User: The target is a bacterial DUF433 domain-containing protein: MQNLTRITRNPEVMGGKPCIRGMRVTVGTIVGLMASGHSANDILKAYPYLEEADIYEALAYAAWRAEEIEVLLIRA

The starting binder is a nanobody: QLQLVESGGGLVQAGGSLRLSCTASGSASIMGWFRQGPGKEREFVAVIQVSDGRTYYVDSVKGRFTISRDNAKNTLYLQMNSLKSEDTAVYYCAAFLMDRPFRIYWGKGTRVTVSS

Co-folded model of the target and the binder:
């Protein structure tokens, strides 16, 4: 997704999983924490190297990926 | 199953304004707008956290677009001002459900065309 500048995919980092700003923190980790009931503020307190924009870009990336998967299944 | 219904799209001249609405059939933790322009991938526009009203926008719309929500009507809005031709797209409402499993629901989209 071109307008998500904080999401990186590097084959040498976490096997190419989508990560935050080249760090070994995945989009899946952030989404999983929120799905477990943690607020964005809770996450930022626990992970001081993250920024609020990182959390919302991770959610936007997850939304983009979920739409892509659904479209492929419908067209098959 | 969460249903999302968008409205408010249309044809508008550059510099004009439109307000999009999205009514949800249930509650969500985060709601947002995405758009897909001709020949492009779907892209992020804006999100709002339902519990506290915090917002985040893509840089290209900051200062021109405002996301908001009417909690009583369970309706999400996108106020679009100072529209440009590059804003031409199908706009999609999205709802993020923070259940297990994590789920994202989409509306069918509403078309916005900005003419010069």
């Amino acid at each position: 997704m071109q307008n998500l500048t904080r999401i990186t995919r590097n084959p040498e980092v976490m096997g190419g999983k989508p990560c935050i700003r080249g760090m070994r923190v995945t989009v899946g980790t952030i989404v999983g924490l929120m799905a477990s009931g943690h607020s964005a503020n809770d996450i930022l307190k626990a992970y001081p190297y993250l920024e609020e924009a990182d959390i919302y870009e991770a959610l936007a990336y997850a939304a983009w990926r979920a739409e892509e998967i659904e479209v492929l299944l419908i067209r098959a | 199953q969460l249903q999302l219904v968008e409205s408010g799209g249309g044809l508008v001249q550059a510099g004009g304004s439109l307000r999009l609405s999205c009514t949800a059939s249930g509650s969500a933790s985060i709601m947002g707008w995405f758009r897909q322009g001709p020949g492009k991938e779907r892209e992020f526009v804006a999100v709002i956290q339902v519990s506290d009203g915090r917002t985040y926008y893509v840089d290209s719309v900051k200062g021109r677009f405002t996301i908001s929500r009417d909690n009583a009507k369970n309706t999400l809005y996108l106020q679009m001002n100072s529209l440009k031709s590059e804003d031409t797209a199908v706009y999609y409402c999205a709802a993020f459900l923070m259940d297990r499993p994590f789920r994202i629901y989409w509306g069918k989209g509403t078309r916005v065309t900005v003419s010069s």

Where is the site?

Expert: It is a mostly helical surface between target Val31 and Glu67, together with the target's N-terminal loop. The starting nanobody has no reliably predicted position on the target. All structures and binding effects here are inferred by computation, not observed. Numbering runs sequentially along each chain, without an antibody scheme.

User: Taking the start as the baseline, what does V47D do?

Expert: Binder Val47 lies on the strand entering CDR2, with no known partners. The design is expected to be a weaker binder. Its placement stays uncertain, but a charge may be costly in this hydrophobic position.

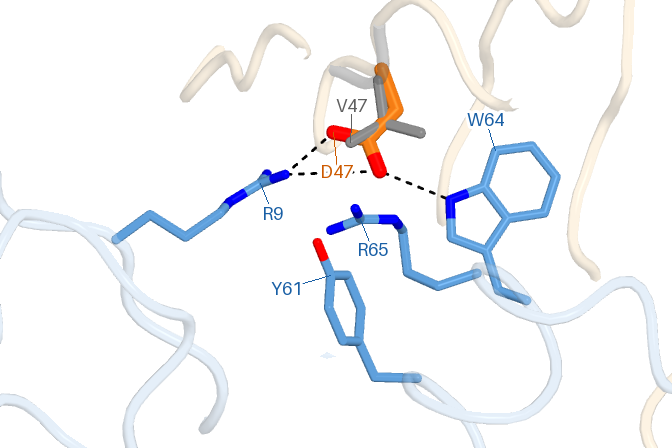
V47D near target Tyr61 and Trp64, old binder overlaid on the new pose, with the old side chain gray, the new orange and target residues blue. In every panel, a dashed line is a polar contact in that particular model; the description keeps to bonds found in a majority of the models.

User: What about R54G with Y56E?

Expert: Binder Arg54 and Tyr56 sit around the end of CDR2, their contacts unknown. A weaker binder is expected, still without a dependable pose. Removing two large side chains may take away useful binding surface.

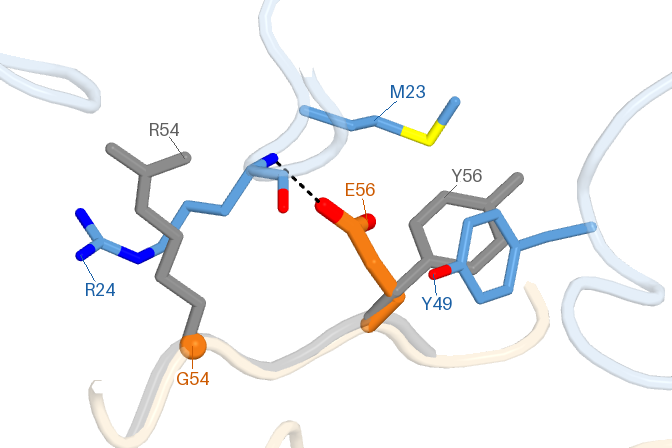
R54G and Y56E, overlaid on the new pose near target Met23, Arg24 and Tyr49.

User: And F102P?

Expert: Binder Phe102, in CDR3, has no assignable contacts. With proline, the design is expected to bind more weakly. Its position is unresolved, though losing the aromatic ring or restricting the backbone could matter.

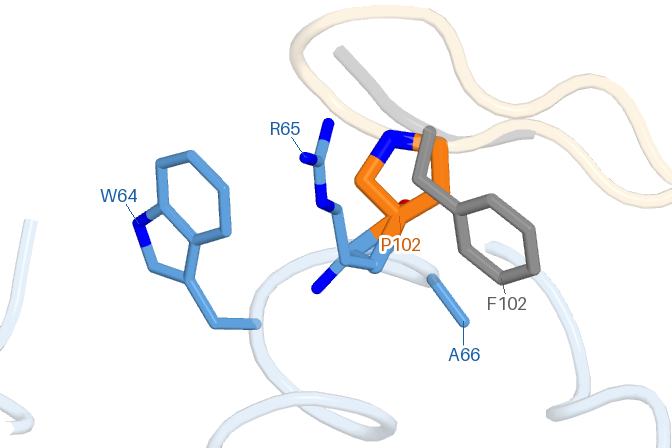
F102P, overlaid on the new pose near target Trp64, Arg65 and Ala66.

User: How do I30M and R54Y fare together?

Expert: Binder Ile30 is in CDR1 and, like Arg54, has no established partner. The pair is expected to give a weaker binder. No trustworthy contacts emerge to separate the flexible methionine's effect from the lost charge.

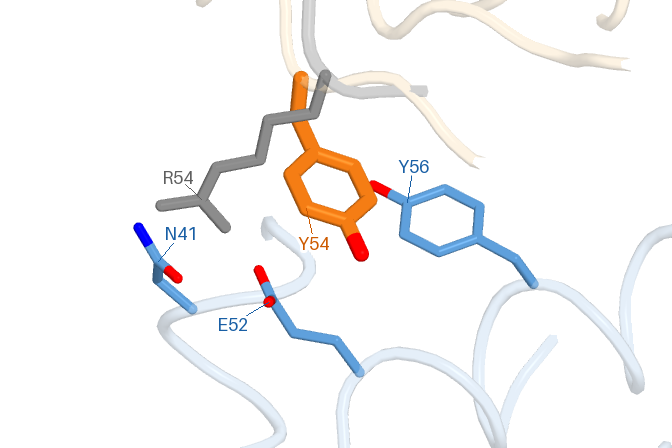
R54Y with target Asn41, Glu52 and Tyr56.

User: What happens with R54Q and I104P?

Expert: Binder Ile104 lies late in CDR3, and neither its contacts nor those of Arg54 are defined. Predicted binding is weaker. The pose remains doubtful; proline may distort the loop, or the missing arginine may matter.

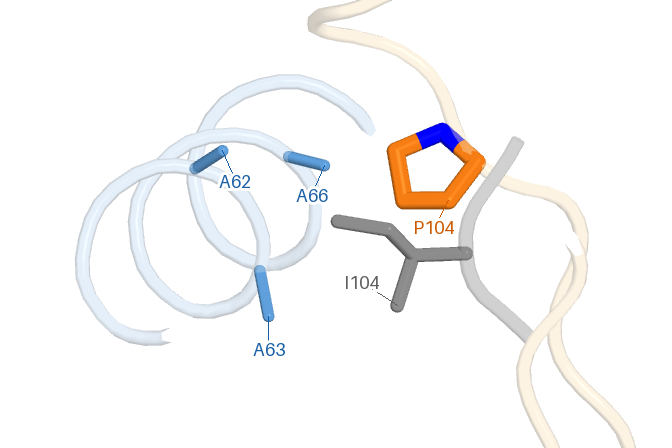
I104P with target Ala62, Ala63 and Ala66.

User: What does F96V do?

Expert: Binder Phe96 sits early in CDR3, its partners undetermined. Valine is expected to make a weaker binder. No clear pose appears, but the smaller side chain may leave space unfilled.

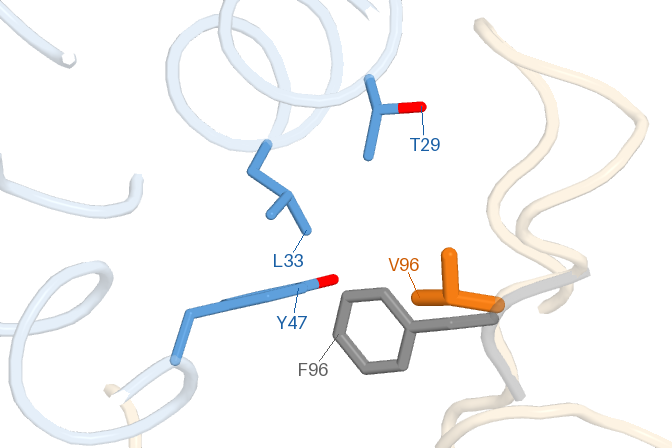
F96V, overlaid on the new pose near target Thr29, Leu33 and Tyr47.

User: And F96D?

Expert: The same binder ring, without known contacts, becomes a short acid. This too is expected to be a weaker binder. Although its placement is unreliable, both results suggest that the position prefers a large ring.

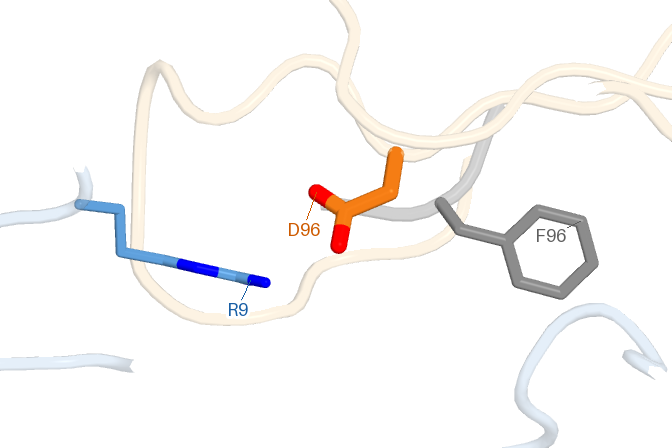
F96D, overlaid on the new pose near target Arg9.

User: What about Q49W with M98I?

Expert: Binder Gln49 in CDR2 and Met98 in CDR3 have no settled partners. The expectation is a weaker binder, again with no firm pose. Either tryptophan's bulk or isoleucine's branching could fit poorly.

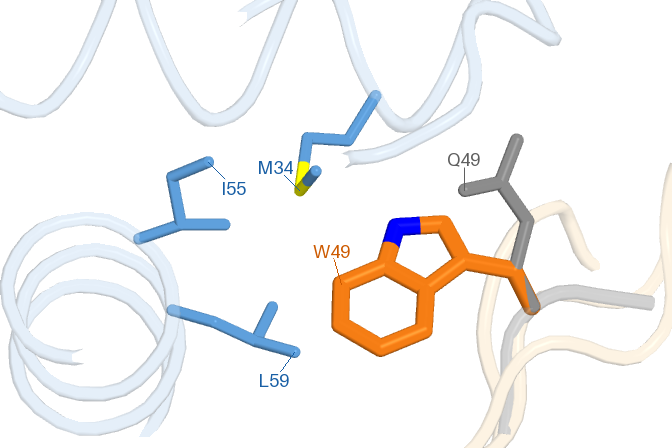
Q49W, overlaid on the new pose near target Met34, Ile55 and Leu59.

User: Suppose F96V comes with M98D?

Expert: Both substitutions replace hydrophobic CDR3 residues whose contacts are unknown. The design is expected to be weaker than the baseline. It cannot be placed reliably, but the loop may need that nonpolar surface.

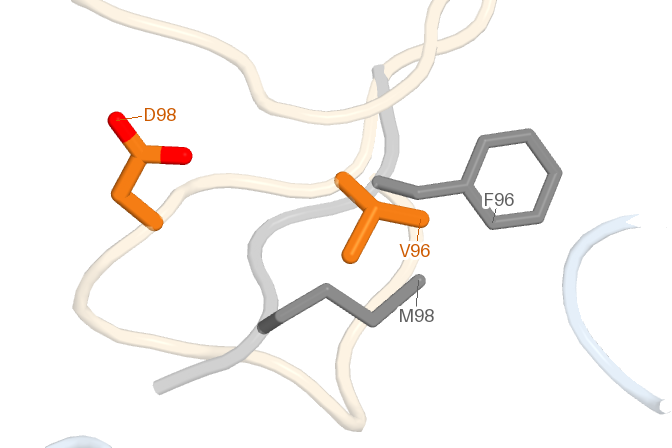
F96V and M98D, overlaid on the new pose, with no target residue close enough to draw.

User: What does R54E do alone?

Expert: It reverses the charge of binder Arg54, whose partners are undefined. The expected result is a weaker binder. The pose is still uncertain, yet this isolated substitution suggests that positive charge is useful here.

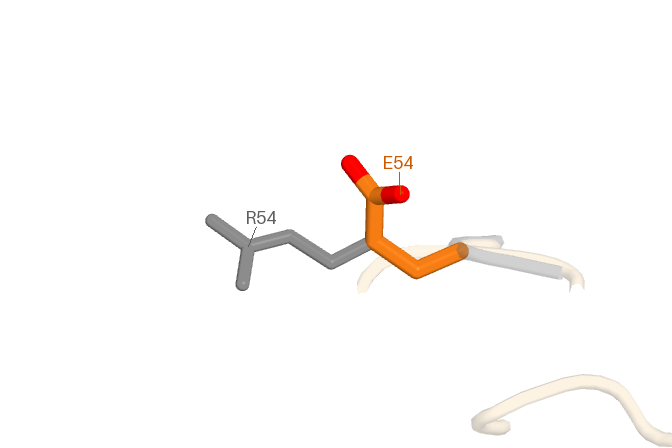
R54E, overlaid on the new pose, with no target residue within drawing range.

User: And Y56K with M98W?

Expert: Binder Tyr56 gives up its ring and Met98 gains one, neither having known contacts. Binding is expected to weaken. Without a credible pose, contacts cannot explain why.

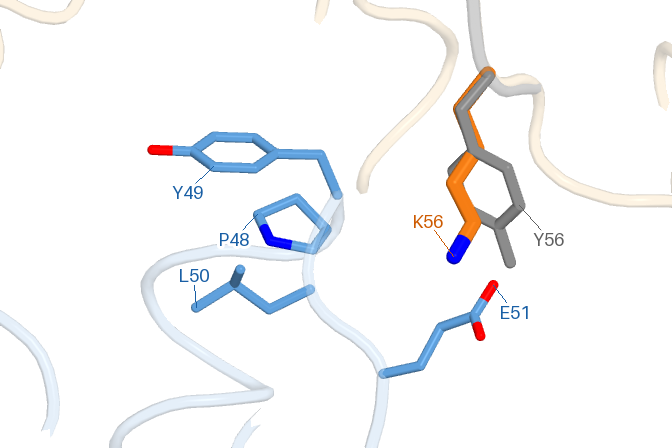
Y56K, overlaid on the new pose near target Pro48, Tyr49, Leu50 and Glu51.

User: How about F96Y with P101R?

Expert: Binder Phe96 and Pro101 are both in CDR3, without defined partners. This design is expected to be a stronger binder and becomes the baseline. It takes a definite pose, with binder Tyr96 resting against target Leu59 and Ala63 and hydrogen bonding to the Leu59 backbone. Binder Arg101 makes no consistent contact. Tyrosine keeps the ring while adding a polar group, and removing proline may free the loop, so either could be responsible.

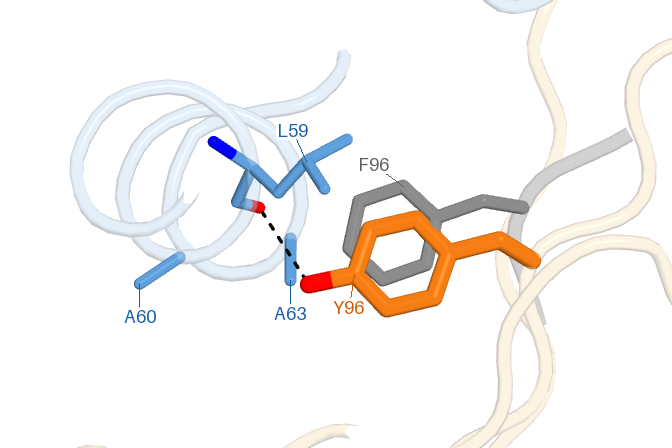
F96Y with target Leu59, Ala60 and Ala63.

User: What do R100E and I104Y do from there?

Expert: Binder Arg100 has no lasting target contact, while Ile104 lies against target Ala63. A far weaker binder is expected, and the pose becomes uncertain again. Tyrosine may be too large beside the helix, though the charge reversal could also disturb CDR3.

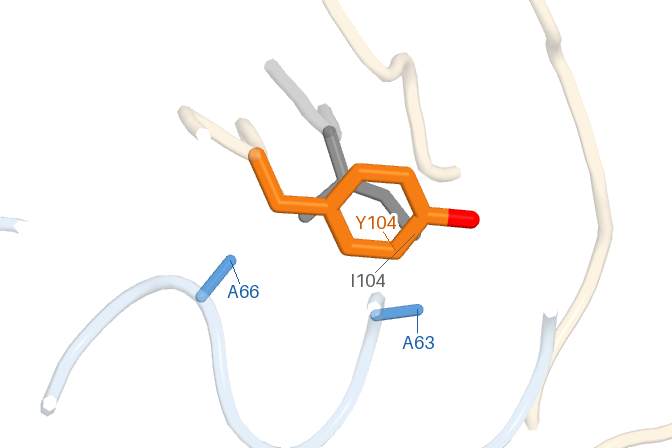
I104Y with target Ala63 and Ala66.

User: And R54N with F102I?

Expert: Binder Arg54 forms a salt bridge with target Glu52, and binder Phe102 touches target Val31, Ala62, Ala66 and Val71. The design is expected to be a weaker binder. Asn54 only grazes target Ser39, and Ile102 keeps just Val31.

The pose also moves. Binder Ser29 and Ile30 meet target Ala35 and binder Phe44 meets target Tyr56, while binder Val47 leaves target Tyr56 and binder Tyr56 leaves target Ala53. Losing the charge pair, the ring's broad coverage or both probably accounts for the result.

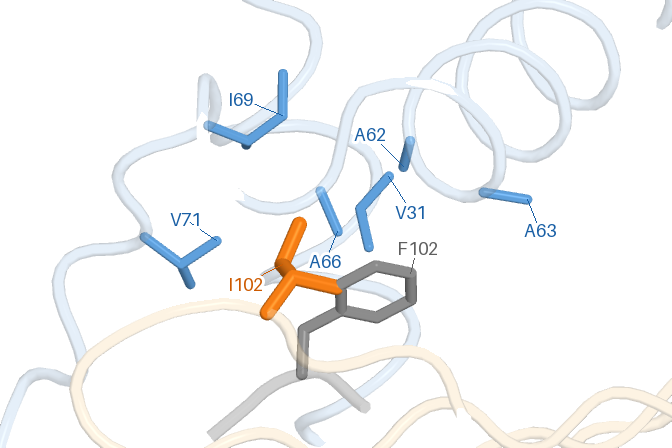
F102I with target Val31, Ala62, Ala66 and Val71.

User: What does Q49D do?

Expert: Binder Gln49 only brushes target Met34, Ser39, Ala40 and Tyr56. With aspartate, the design is expected to be a far stronger binder, making it the new baseline. Asp49 sits against target Tyr56 and hydrogen bonds to it. Nearby, binder Asp52 gains hydrogen bonds to target Asn41 and the backbones of Ala40 and Asn41, although binder Tyr96 loses its bond to target Leu59. The short carboxylate probably suits the tyrosine hydroxyl, turning a loose contact into a specific one.

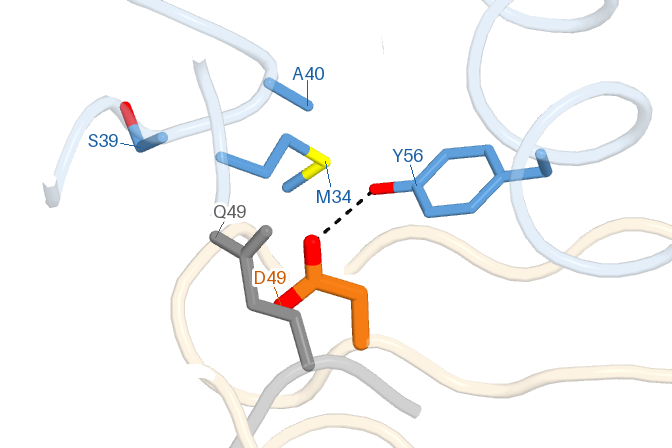
Q49D with target Met34, Ser39, Ala40 and Tyr56.

User: What about I104F?

Expert: Binder Ile104 rests on target Ala63. Phenylalanine is expected to make a far weaker binder. It still touches Ala63, and binder Ile30 and Trp106 gain contacts with target Tyr56 and Glu67 respectively, but binder Asp52 loses its hydrogen bonds to target Ala40 and Asn41. The larger ring may change how the nanobody seats against the helix.

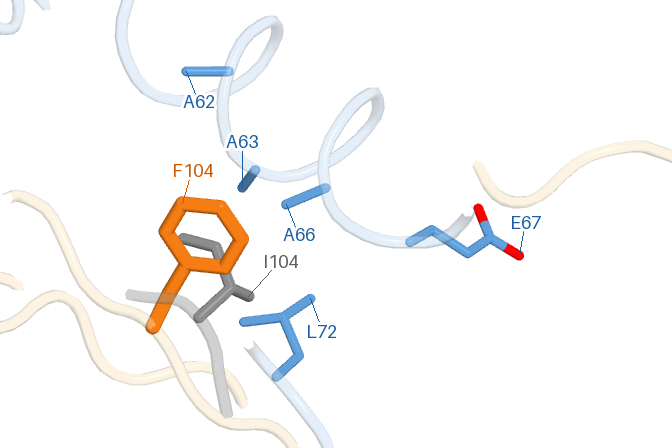
I104F with target Ala62, Ala63, Ala66 and Glu67.

User: And R100G with I104V?

Expert: Binder Arg100 now makes a backbone-to-backbone hydrogen bond with target Ala35, and binder Ile104 contacts target Ala63. A stronger binder is expected, so both substitutions enter the baseline. Gly100 keeps the backbone bond, which needs no side chain, and Val104 stays on Ala63. Binder Trp106 gains contact with target Glu67.

The Asp52 hydrogen bonds vanish here too, so their loss alone is unlikely to explain the previous design. Valine may allow a closer fit, or glycine may ease the turn, but their effects cannot be separated.

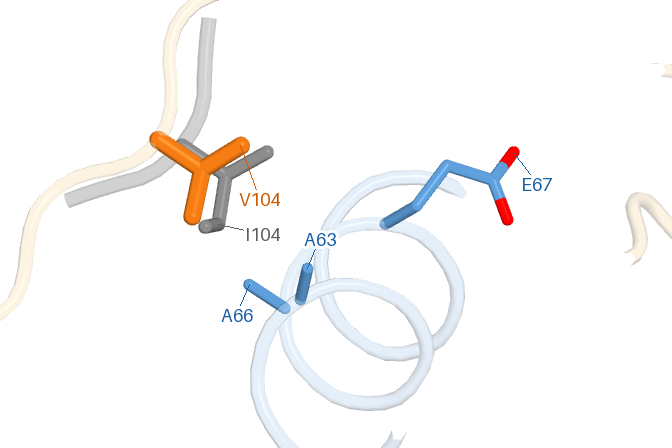
I104V with target Ala63, Ala66 and Glu67.

User: How do M98W and G100F fare?

Expert: Binder Met98 nestles among target Met34, Ala35 and Leu59, while binder Gly100 bonds to the Ala35 backbone. Together the substitutions are expected to yield a weaker binder. Trp98 keeps methionine's partners and adds target Val31, but Phe100 holds no stable contact.

Binder Asp52 regains its hydrogen bonds, whereas binder Glu41 leaves target Trp64 and binder Arg42 loses its packing and salt bridge with target Glu67. Extra bulk at either position may reshape CDR3 and loosen those framework contacts.

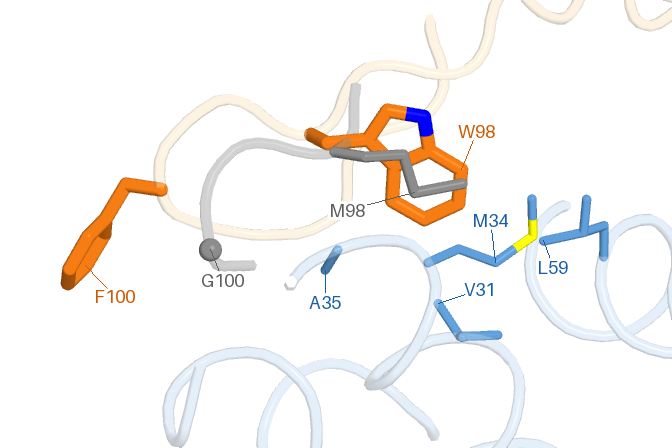
M98W and G100F with target Val31, Met34, Ala35 and Leu59.

User: What does V104L do?

Expert: Binder Val104 sits against target Ala63. The leucine design is expected to be a weaker binder. Leu104 retains that contact, binder Ile30 and Phe34 reach target Met34 and Ala63 respectively, and binder Tyr96 recovers its bond to the target Leu59 backbone. However, binder Phe102 parts from target Leu59 and Ala63, and binder Glu41 from target Trp64. The longer side chain may crowd Phe102 away from the helix.

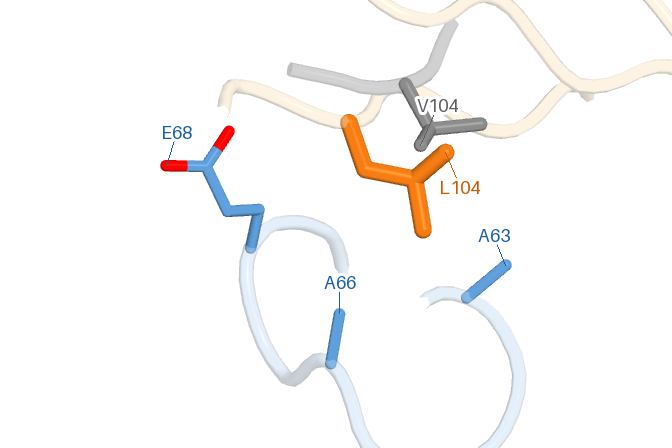
V104L with target Ala63, Ala66 and Glu68.

User: Which design ranks best overall?

Expert: The one carrying Q49D, F96Y, R100G, P101R and I104V: QLQLVESGGGLVQAGGSLRLSCTASGSASIMGWFRQGPGKEREFVAVIDVSDGRTYYVDSVKGRFTISRDNAKNTLYLQMNSLKSEDTAVYYCAAYLMDGRFRVYWGKGTRVTVSS

It is expected to be a far stronger binder than the start, and its interface is predicted with confidence.

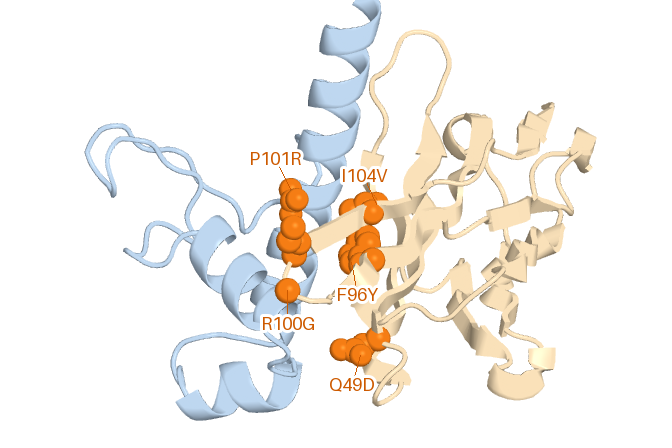
The final complex, with the target pale blue, the binder pale orange and side chains that differ from the start as orange spheres.

User: What does this target want from a binder?

Expert: The predictions favor a hydrophobic CDR3 fitted to the helices. Binder Tyr96 and Phe102 lay aromatic rings over target Leu59 and Ala63, and flexible Met98 reaches target Met34, Ala35 and Leu59. Compact residues appear to suit binder positions 100 and 104, with glycine bonding through its backbone and valine resting on target Ala63.

Around target Tyr56, they favor a short acid at binder position 49, the clearest single gain, supported by nonpolar Ile30 and Val47. Binder Arg54 supplies a positive charge for target Glu52, and binder Tyr56 offers a ring and a hydrogen bond to target Glu57. In the framework, binder Arg42 pairs with target Glu67, while binder Phe34 and Phe44 cover target Ala60 and the N-terminal loop.

The predictions disfavor acids at binder positions 47, 54 and 96, losing the rings at 96 or 102, and leucine or aromatic side chains at 104. Added bulk at 49, 98 or 100 also looks unfavorable, though that evidence comes only from paired substitutions.